Q: The target is the head-to-tail stopper from unclassified Caudoviricetes, possibly one domain of it: MSRGEPVIVHRGPRYDRFGNTIDGGGDVTVRGVVAPGAASRWAESVRDGRSIAYTVFITGQPRDIDTGDAVAIGADDLVTIRDARELSIVVNDWRSPWTARRGLELVALGGVG

The starting antibody Fv, numbered sequentially along each chain, is: VH: EVQLVESGGGLVQPGGSLRLSCAASGFTFSDYYMSWVRQAPGKGLEWVSVITDDGSIYYADSVKGRFTISRHNSKNTLYLQMNSLRAEDTAVYYCARDTPTSQVWGQGTTVTVSS VL: DIVMTQSPSFLSASVGDRVTITCRASQGVFPMVAWYQQKPGKAPKLLIYATSDLASGVPSRFSGSGSGTEFTLTISSLQPEDFATYYCQQDTPYSPPTFGQGTKLEIK

This is the structural model for those sequences.
Amino acid sequence: MSRGEPVIVHRGPRYDRFGNTIDGGGDVTVRGVVAPGAASRWAESVRDGRSIAYTVFITGQPRDIDTGDAVAIGADDLVTIRDARELSIVVNDWRSPWTARRGLELVALGGVG
Amino acid sequence: EVQLVESGGGLVQPGGSLRLSCAASGFTFSDYYMSWVRQAPGKGLEWVSVITDDGSIYYADSVKGRFTISRHNSKNTLYLQMNSLRAEDTAVYYCARDTPTSQVWGQGTTVTVSS
Amino acid sequence: DIVMTQSPSFLSASVGDRVTITCRASQGVFPMVAWYQQKPGKAPKLLIYATSDLASGVPSRFSGSGSGTEFTLTISSLQPEDFATYYCQQDTPYSPPTFGQGTKLEIK
């Protein structure tokens, strides 16, 4: 089950529409299959000129490797892979139209250059 | 015990029609994706069609326009209506229940398309 | 469609051997590859899902790995009951699910 490598997700706080905190955020570690660069045509289409440092695939529901709890990952979160600097992400939450399978593709974006 | 039992296979001439059934038991049928997968004699597996729990339907290109998948949730039965049959449709047809982590297969029903 | 090509197509090995079967995709796929075992006259049985996860009741001698275009199934110590044909299957949102052509494993 635990294929892949640890990826630290730096989760920001989540707020309701009135500004109340509903999730205080904080760092969690999930397992993902990490590939350098773009791994899909979608990843190339969303980078908008920025370099893609890594693509992370998480099959099924992302879970905290320490607690087993389900983890929500969103577009405002950052990731650290292999002790590198924090990277912003673009999230593709996909479901197979053909089977019951699901997953996340996280495109971790580098800065200019 | 979860079971899937296919029926309705047989010998049919090219251009003919056949309706396959898959009787399901031991689970809440309406909650699951249901699929047909076929295997020609001495060959590998080929995905044919799926009907999702919310009723979305997909077909392999090789059967699109000729085959129709349907389900009757109150009867716990999956169907495959096969029209305009061709020799290359000759196969064992399996129904399968699919989940993210597991599958259940029937034992298959044989369709032979021959003059 | 994404074509999955298995190698070898046929394999003969002895009880106790380590056996590796490779599946190559015609383009990069999500690591949602499944592996199936099929014995003569029987329906396929799921062994591995999501590239490396063992299905319920599958012995730990089976393992899977891979990413991108290349995926493997390994049997660490071959047993007499492992005589069967093995299939990989890809499942990525951009293509219908497709199976490899199969690898027939015979025990010497």

A: All structures and binding effects here are computed predictions, with none measured experimentally.

Q: What do light F30N, D53F and P97I do?

A: Light Phe30 rests against the target's Phe57, Trp94 and Glu105, light Asp53 grazes its Met1, and light Pro97 meets its Trp98. The candidate is predicted to bind far worse than the start. No reliable pose emerges, so lost nonpolar contact is only a possible cause.

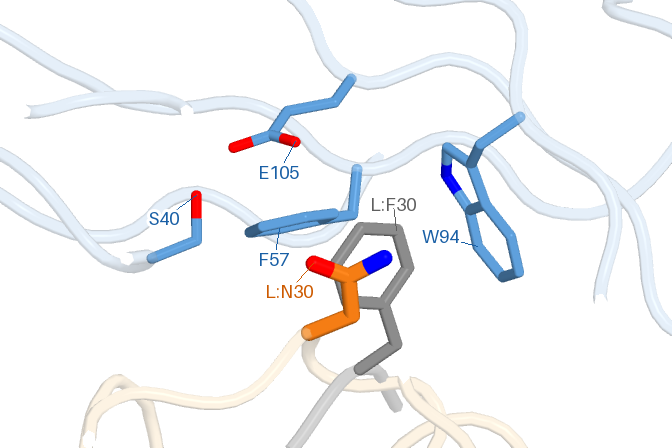
Light F30N near target Phe57, Trp94 and Glu105, with the old side chain gray, the new orange and the target's residues blue. In every panel, a dashed line is a polar contact in that particular model; only those that persist from model to model count as bonds in the text.

Q: What about light F30L, S52F and P93E?

A: Besides those light Phe30 contacts, light Ser52 touches target Arg3 and light Pro93 touches target Trp94. Predicted binding is much stronger, making this the working design. Light Leu30 contacts target Ala39, Phe57 and Trp94. Light Phe52 covers target Ser2, Arg3 and Val33, while light Glu93 hydrogen-bonds to target Arg41. Broader packing and new polar contacts probably contribute, though no swap is isolated.

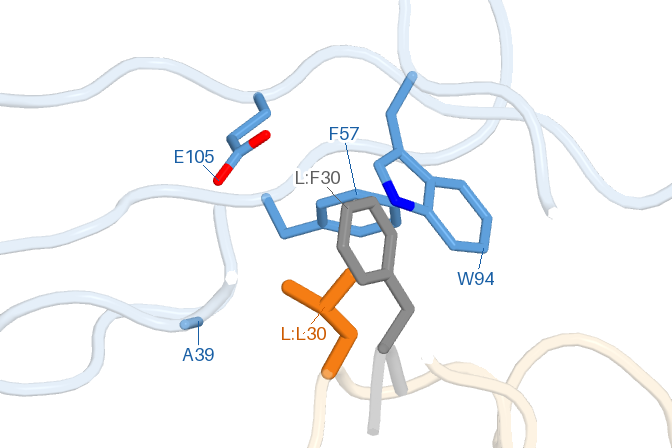
Light F30L beside target Ala39, Phe57 and Trp94.

Q: And light F52S with Y94E?

A: Light Phe52 covers the target's Arg3 patch, and light Tyr94 lies along target Ala39, Ser40 and Arg41. Predicted affinity decreases. The serine only brushes its patch and the glutamate loses target Ala39, suggesting that the rings supply useful surface.

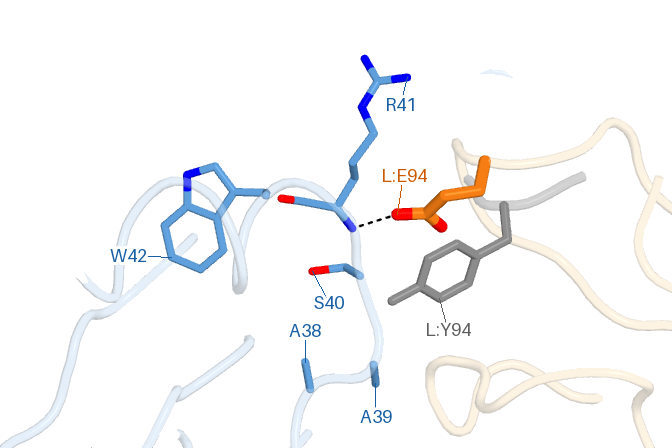
Light Y94E beside target Ala39, Ser40 and Arg41.

Q: How do heavy V50L and P100E fare?

A: Heavy Val50 touches target Trp98, and heavy Pro100's backbone hydrogen-bonds to target Arg101. Predicted binding is about the same, so neither swap is kept. Both contacts survive, which may explain the tolerance.

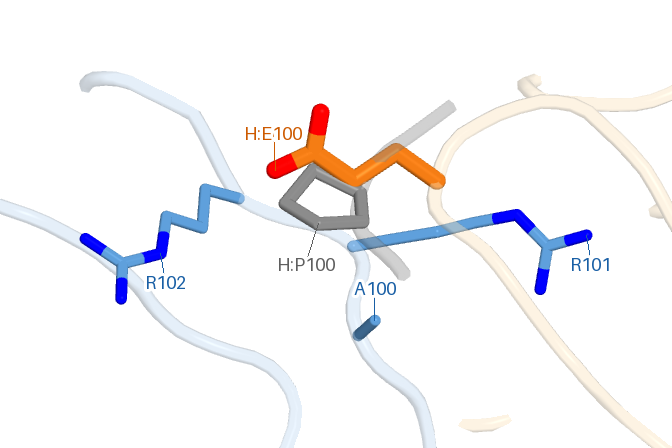
Heavy P100E near target Ala100, Arg101 and Arg102.

Q: What if heavy Y58S joins light L30F and E93P?

A: Heavy Tyr58 lies against target Pro97 and Trp98, light Leu30 against target Ala39, Phe57 and Trp94, and light Glu93 bonds to target Arg41. These swaps are expected to hurt. The serine scarcely reaches its partners, the phenylalanine leaves target Ala39 and Trp94, and the proline, lacking a backbone NH, loses the target Arg41 bonds. Any of these could matter.

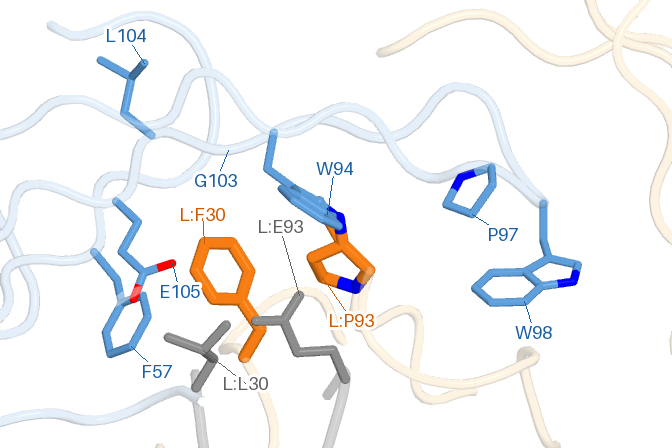
Light L30F and E93P near target Phe57, Trp94 and Pro97.

Q: What follows from heavy D98V and light P31F?

A: Heavy Asp98 forms a salt bridge with target Arg101 and bonds to target Ala100's backbone; light Pro31 touches target Val33 and Phe57. Predicted binding is far weaker. The pose shifts, with the valine on target Trp98 and Thr99 and the phenylalanine keeping proline's partners. Added bulk or lost loop rigidity may compound the missing salt bridge.

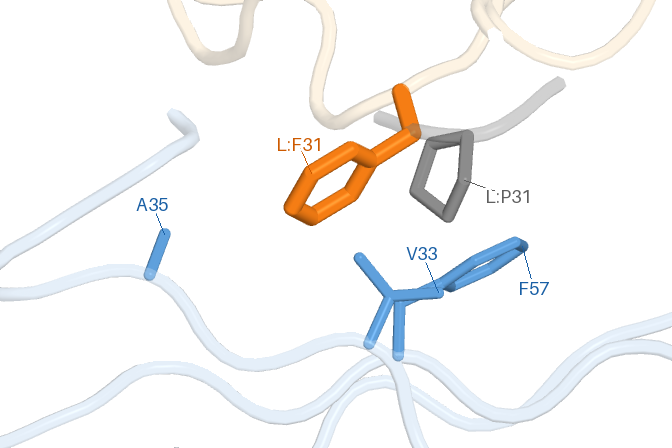
Light P31F beside target Val33, Ala35 and Phe57.

Q: And light P31L, Y49R and D91N?

A: Light Pro31 meets target Val33 and Phe57, light Tyr49 leans on target Arg101, and light Asp91 hydrogen-bonds to target Ser96 and Thr99. Predicted affinity decreases sharply, with no dependable pose. Adding positive charge near target Arg101 is one plausible problem.

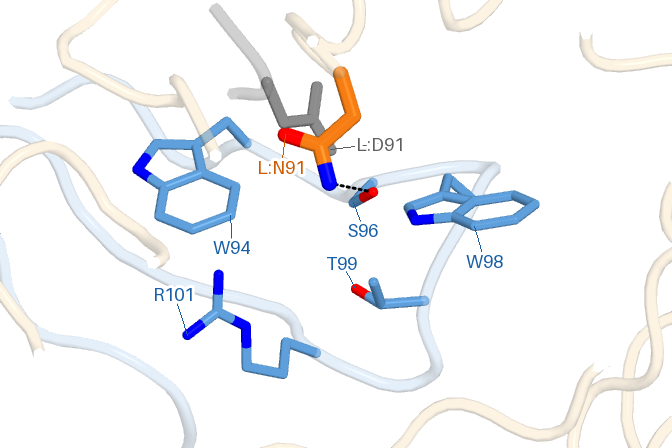
Light D91N near target Ser96, Thr99 and Arg101.

Q: How about heavy V50L with light T92L and E93D?

A: Heavy Val50 touches target Trp98, to which light Thr92's backbone bonds; light Glu93 bonds to target Arg41. The candidate is predicted to bind much worse, and its placement is uncertain. Since heavy V50L is tolerated earlier, the light swaps look likelier causes, perhaps through aspartate's shorter reach.

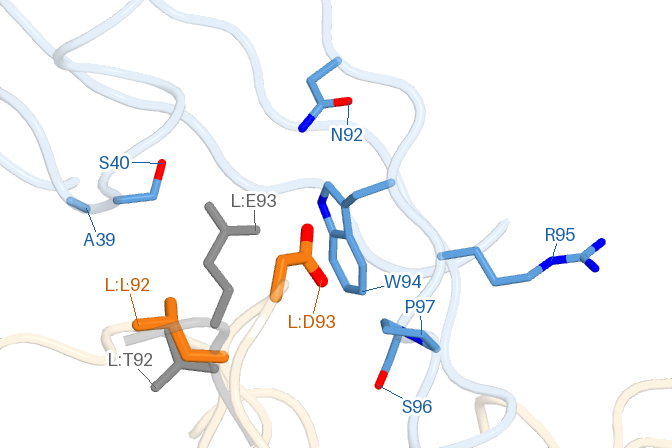
Light E93D and T92L near target Ser40, Trp94 and Pro97.

Q: What about heavy P100E with light M32V and Y49L?

A: All three old residues contact target Arg101, and light Met32 also meets target Phe57 and Trp94. The combination is predicted to strengthen binding and becomes the working design. The smaller light residues keep those partners, while heavy Glu100 adds a salt bridge to target Arg102. That may help, but the earlier candidate with this glutamate shows no gain, so context seems to matter.

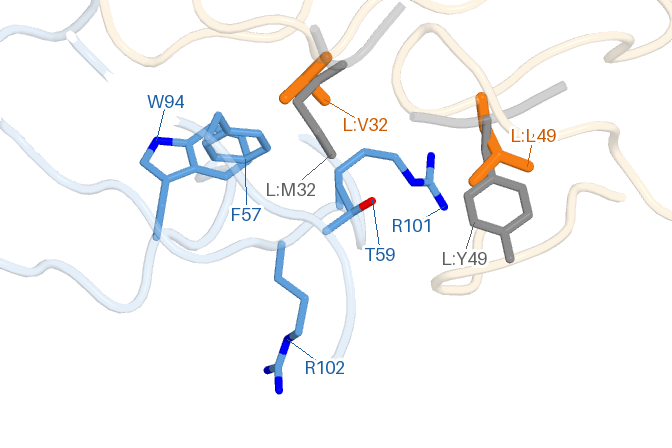
Light M32V and Y49L near target Phe57, Trp94 and Arg101.

Q: What comes of heavy V50L and D98N?

A: Heavy Val50 now only skims target Trp98, while heavy Asp98 holds target Ala100 and Arg101. Predicted affinity is essentially unchanged, and the working design stays. Both new residues make only glancing contact, so the salt bridge to target Arg101 appears dispensable.

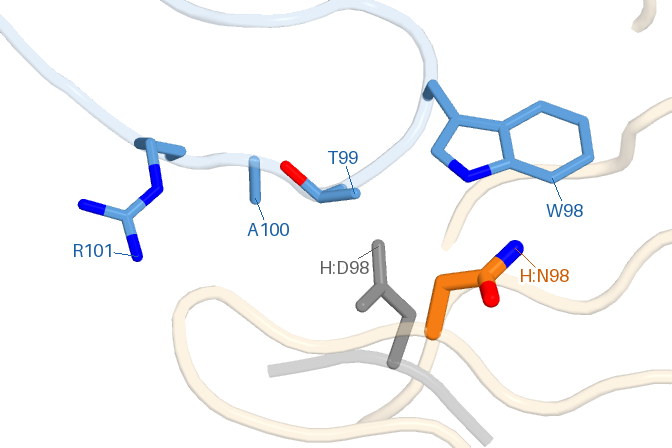
Heavy D98N near target Trp98, Thr99 and Arg101.

Q: And heavy V50F, D53Q and E100V?

A: Heavy Val50 and Asp53 graze target Trp98 and Arg95 respectively, and heavy Glu100 pairs with target Arg102. The swaps are predicted to weaken binding greatly. Without a trustworthy pose, crowding by phenylalanine and loss of negative charge remain guesses.

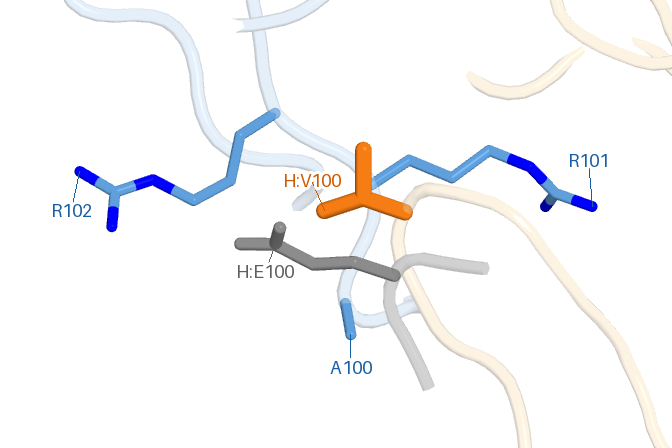
Heavy E100V beside target Arg101 and Arg102.

Q: What do heavy E100Q and light E93K do?

A: Heavy Glu100 pairs with target Arg102; light Glu93 touches target Ser40, Arg41 and Pro97 and bonds to target Trp94. Predicted binding is weaker. The glutamine bonds to target Arg102's backbone without a salt bridge, and the lysine retains only target Trp94. Acids plausibly suit these arginine-bearing patches better.

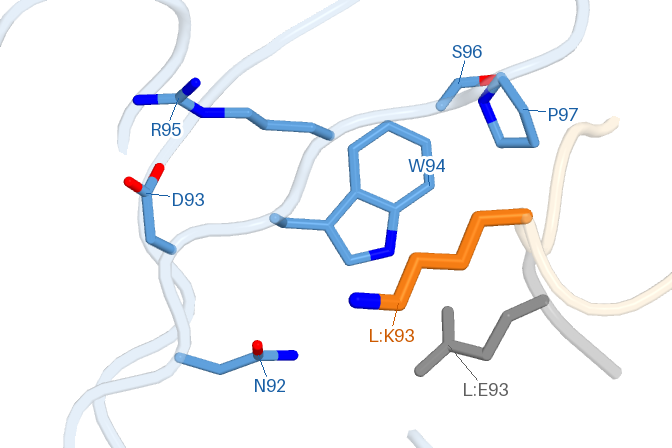
Light E93K near target Trp94 and Pro97, with the old binder laid onto the new pose.

Q: How about heavy D98N with light P97L?

A: Heavy Asp98 holds target Ala100 and Arg101, and light Pro97 rests on target Trp98. Predicted affinity increases, and both swaps enter the working design. The asparagine touches target Thr99, the leucine has no lasting target contact, and light Thr92's backbone bond moves from target Trp98 to Trp94. These contacts do not readily explain the gain.

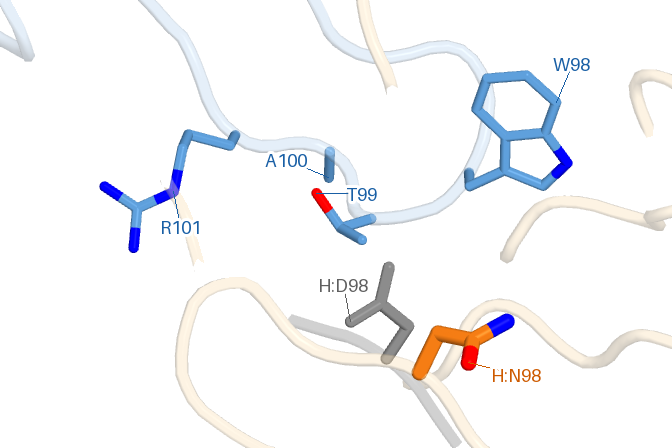
Heavy D98N beside target Thr99, Ala100 and Arg101.

Q: And heavy E100R with light G28A and F52W?

A: Heavy Glu100 contacts target Arg101, light Gly28 skims target Ala38 through Ser40, and light Phe52 covers target Arg3 and Val33. This candidate is predicted to bind far worse. The arginine and tryptophan keep the same partners and the alanine meets target Ala39, so contacts explain little. Repulsion from the target's arginines is possible.

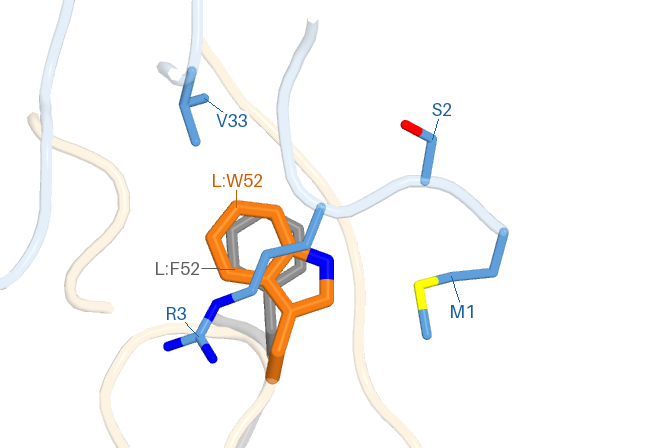
Light F52W near target Arg3 and Val33.

Q: What about heavy N98L and light D53Y?

A: Heavy Asn98 touches target Thr99, and light Asp53 forms a salt bridge with target Arg3. The pair is expected to hurt badly. No pose is convincing, but tyrosine cannot preserve that charge pairing, which may contribute.

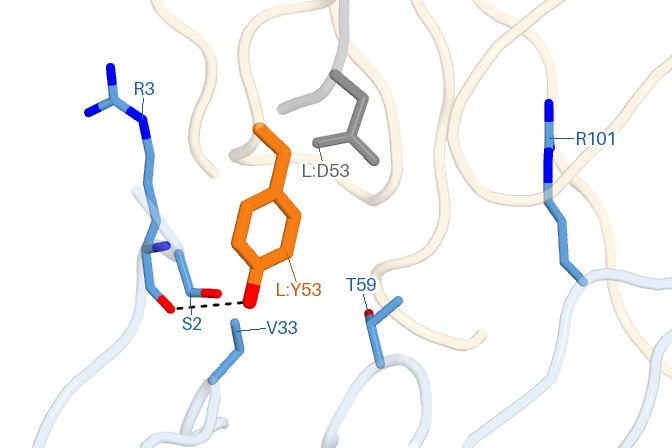
Light D53Y near target Arg3, Thr59 and Arg101.

Q: What happens with heavy V50S plus light F52G and D53R?

A: Heavy Val50 brushes target Pro97 and Trp98, while light Phe52 and Asp53 both engage target Arg3. Predicted affinity decreases steeply. In a shifted pose, the serine bonds to target Pro97's backbone, but neither new light residue holds the target. Losing the ring and reversing the charge probably release this patch.

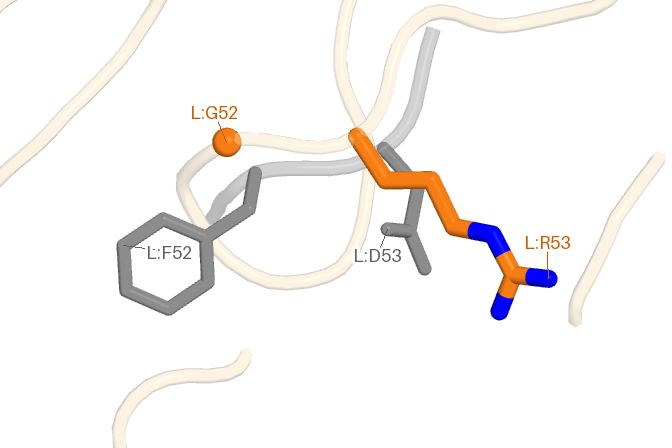
Light F52G and D53R, with the old binder laid onto the new pose and no target residue near enough to draw.

Q: And heavy V50L with light L30Y?

A: Heavy Val50 brushes target Pro97 and Trp98; light Leu30 sits among target Ala39, Phe57, Trp94 and Glu105, sharing a backbone bond with that alanine. Predicted binding is much weaker. The heavy leucine stays peripheral. The tyrosine bonds to target Asn92 and Glu105 but loses Ala39, and light Glu93 loses contacts with target Arg41. The larger ring may disturb this stretch.

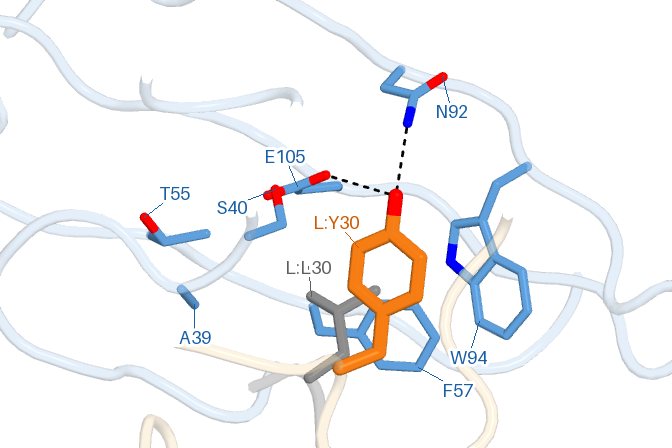
Light L30Y near target Ala39, Asn92 and Glu105.

Q: Which design comes out best overall?

A: It carries heavy D98N and P100E with light F30L, M32V, Y49L, S52F, P93E and P97L, and is predicted to bind far better than the start: VH: EVQLVESGGGLVQPGGSLRLSCAASGFTFSDYYMSWVRQAPGKGLEWVSVITDDGSIYYADSVKGRFTISRHNSKNTLYLQMNSLRAEDTAVYYCARNTETSQVWGQGTTVTVSS VL: DIVMTQSPSFLSASVGDRVTITCRASQGVLPVVAWYQQKPGKAPKLLILATFDLASGVPSRFSGSGSGTEFTLTISSLQPEDFATYYCQQDTEYSPLTFGQGTKLEIK

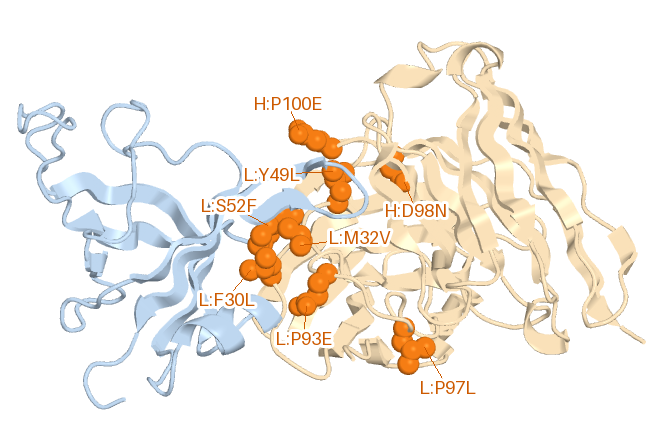
The whole final complex, with the target pale blue, the binder pale orange and side chains that differ from the start as orange spheres.

Q: What does this target want from a binder?

A: The predictions favor compact nonpolar residues at light 30, 31 and 32 against target Phe57 and its neighbors. They favor phenylalanine at light 52 and aspartate at light 53 beside target Arg3, glutamate at light 93 for target Arg41, and glutamate at heavy 100 near target Arg101. Heavy Tyr33 and Trp47 provide aromatic contact with target Trp98, light Asp91 and Tyr94 add hydrogen bonds, and heavy 98 accepts neutral, polar asparagine.

They disfavor candidates that put positive charge near the target's arginines, enlarge light 30 or 31, or strip the ring from light 52. Because the swaps come in groups, each single-position preference remains an inference.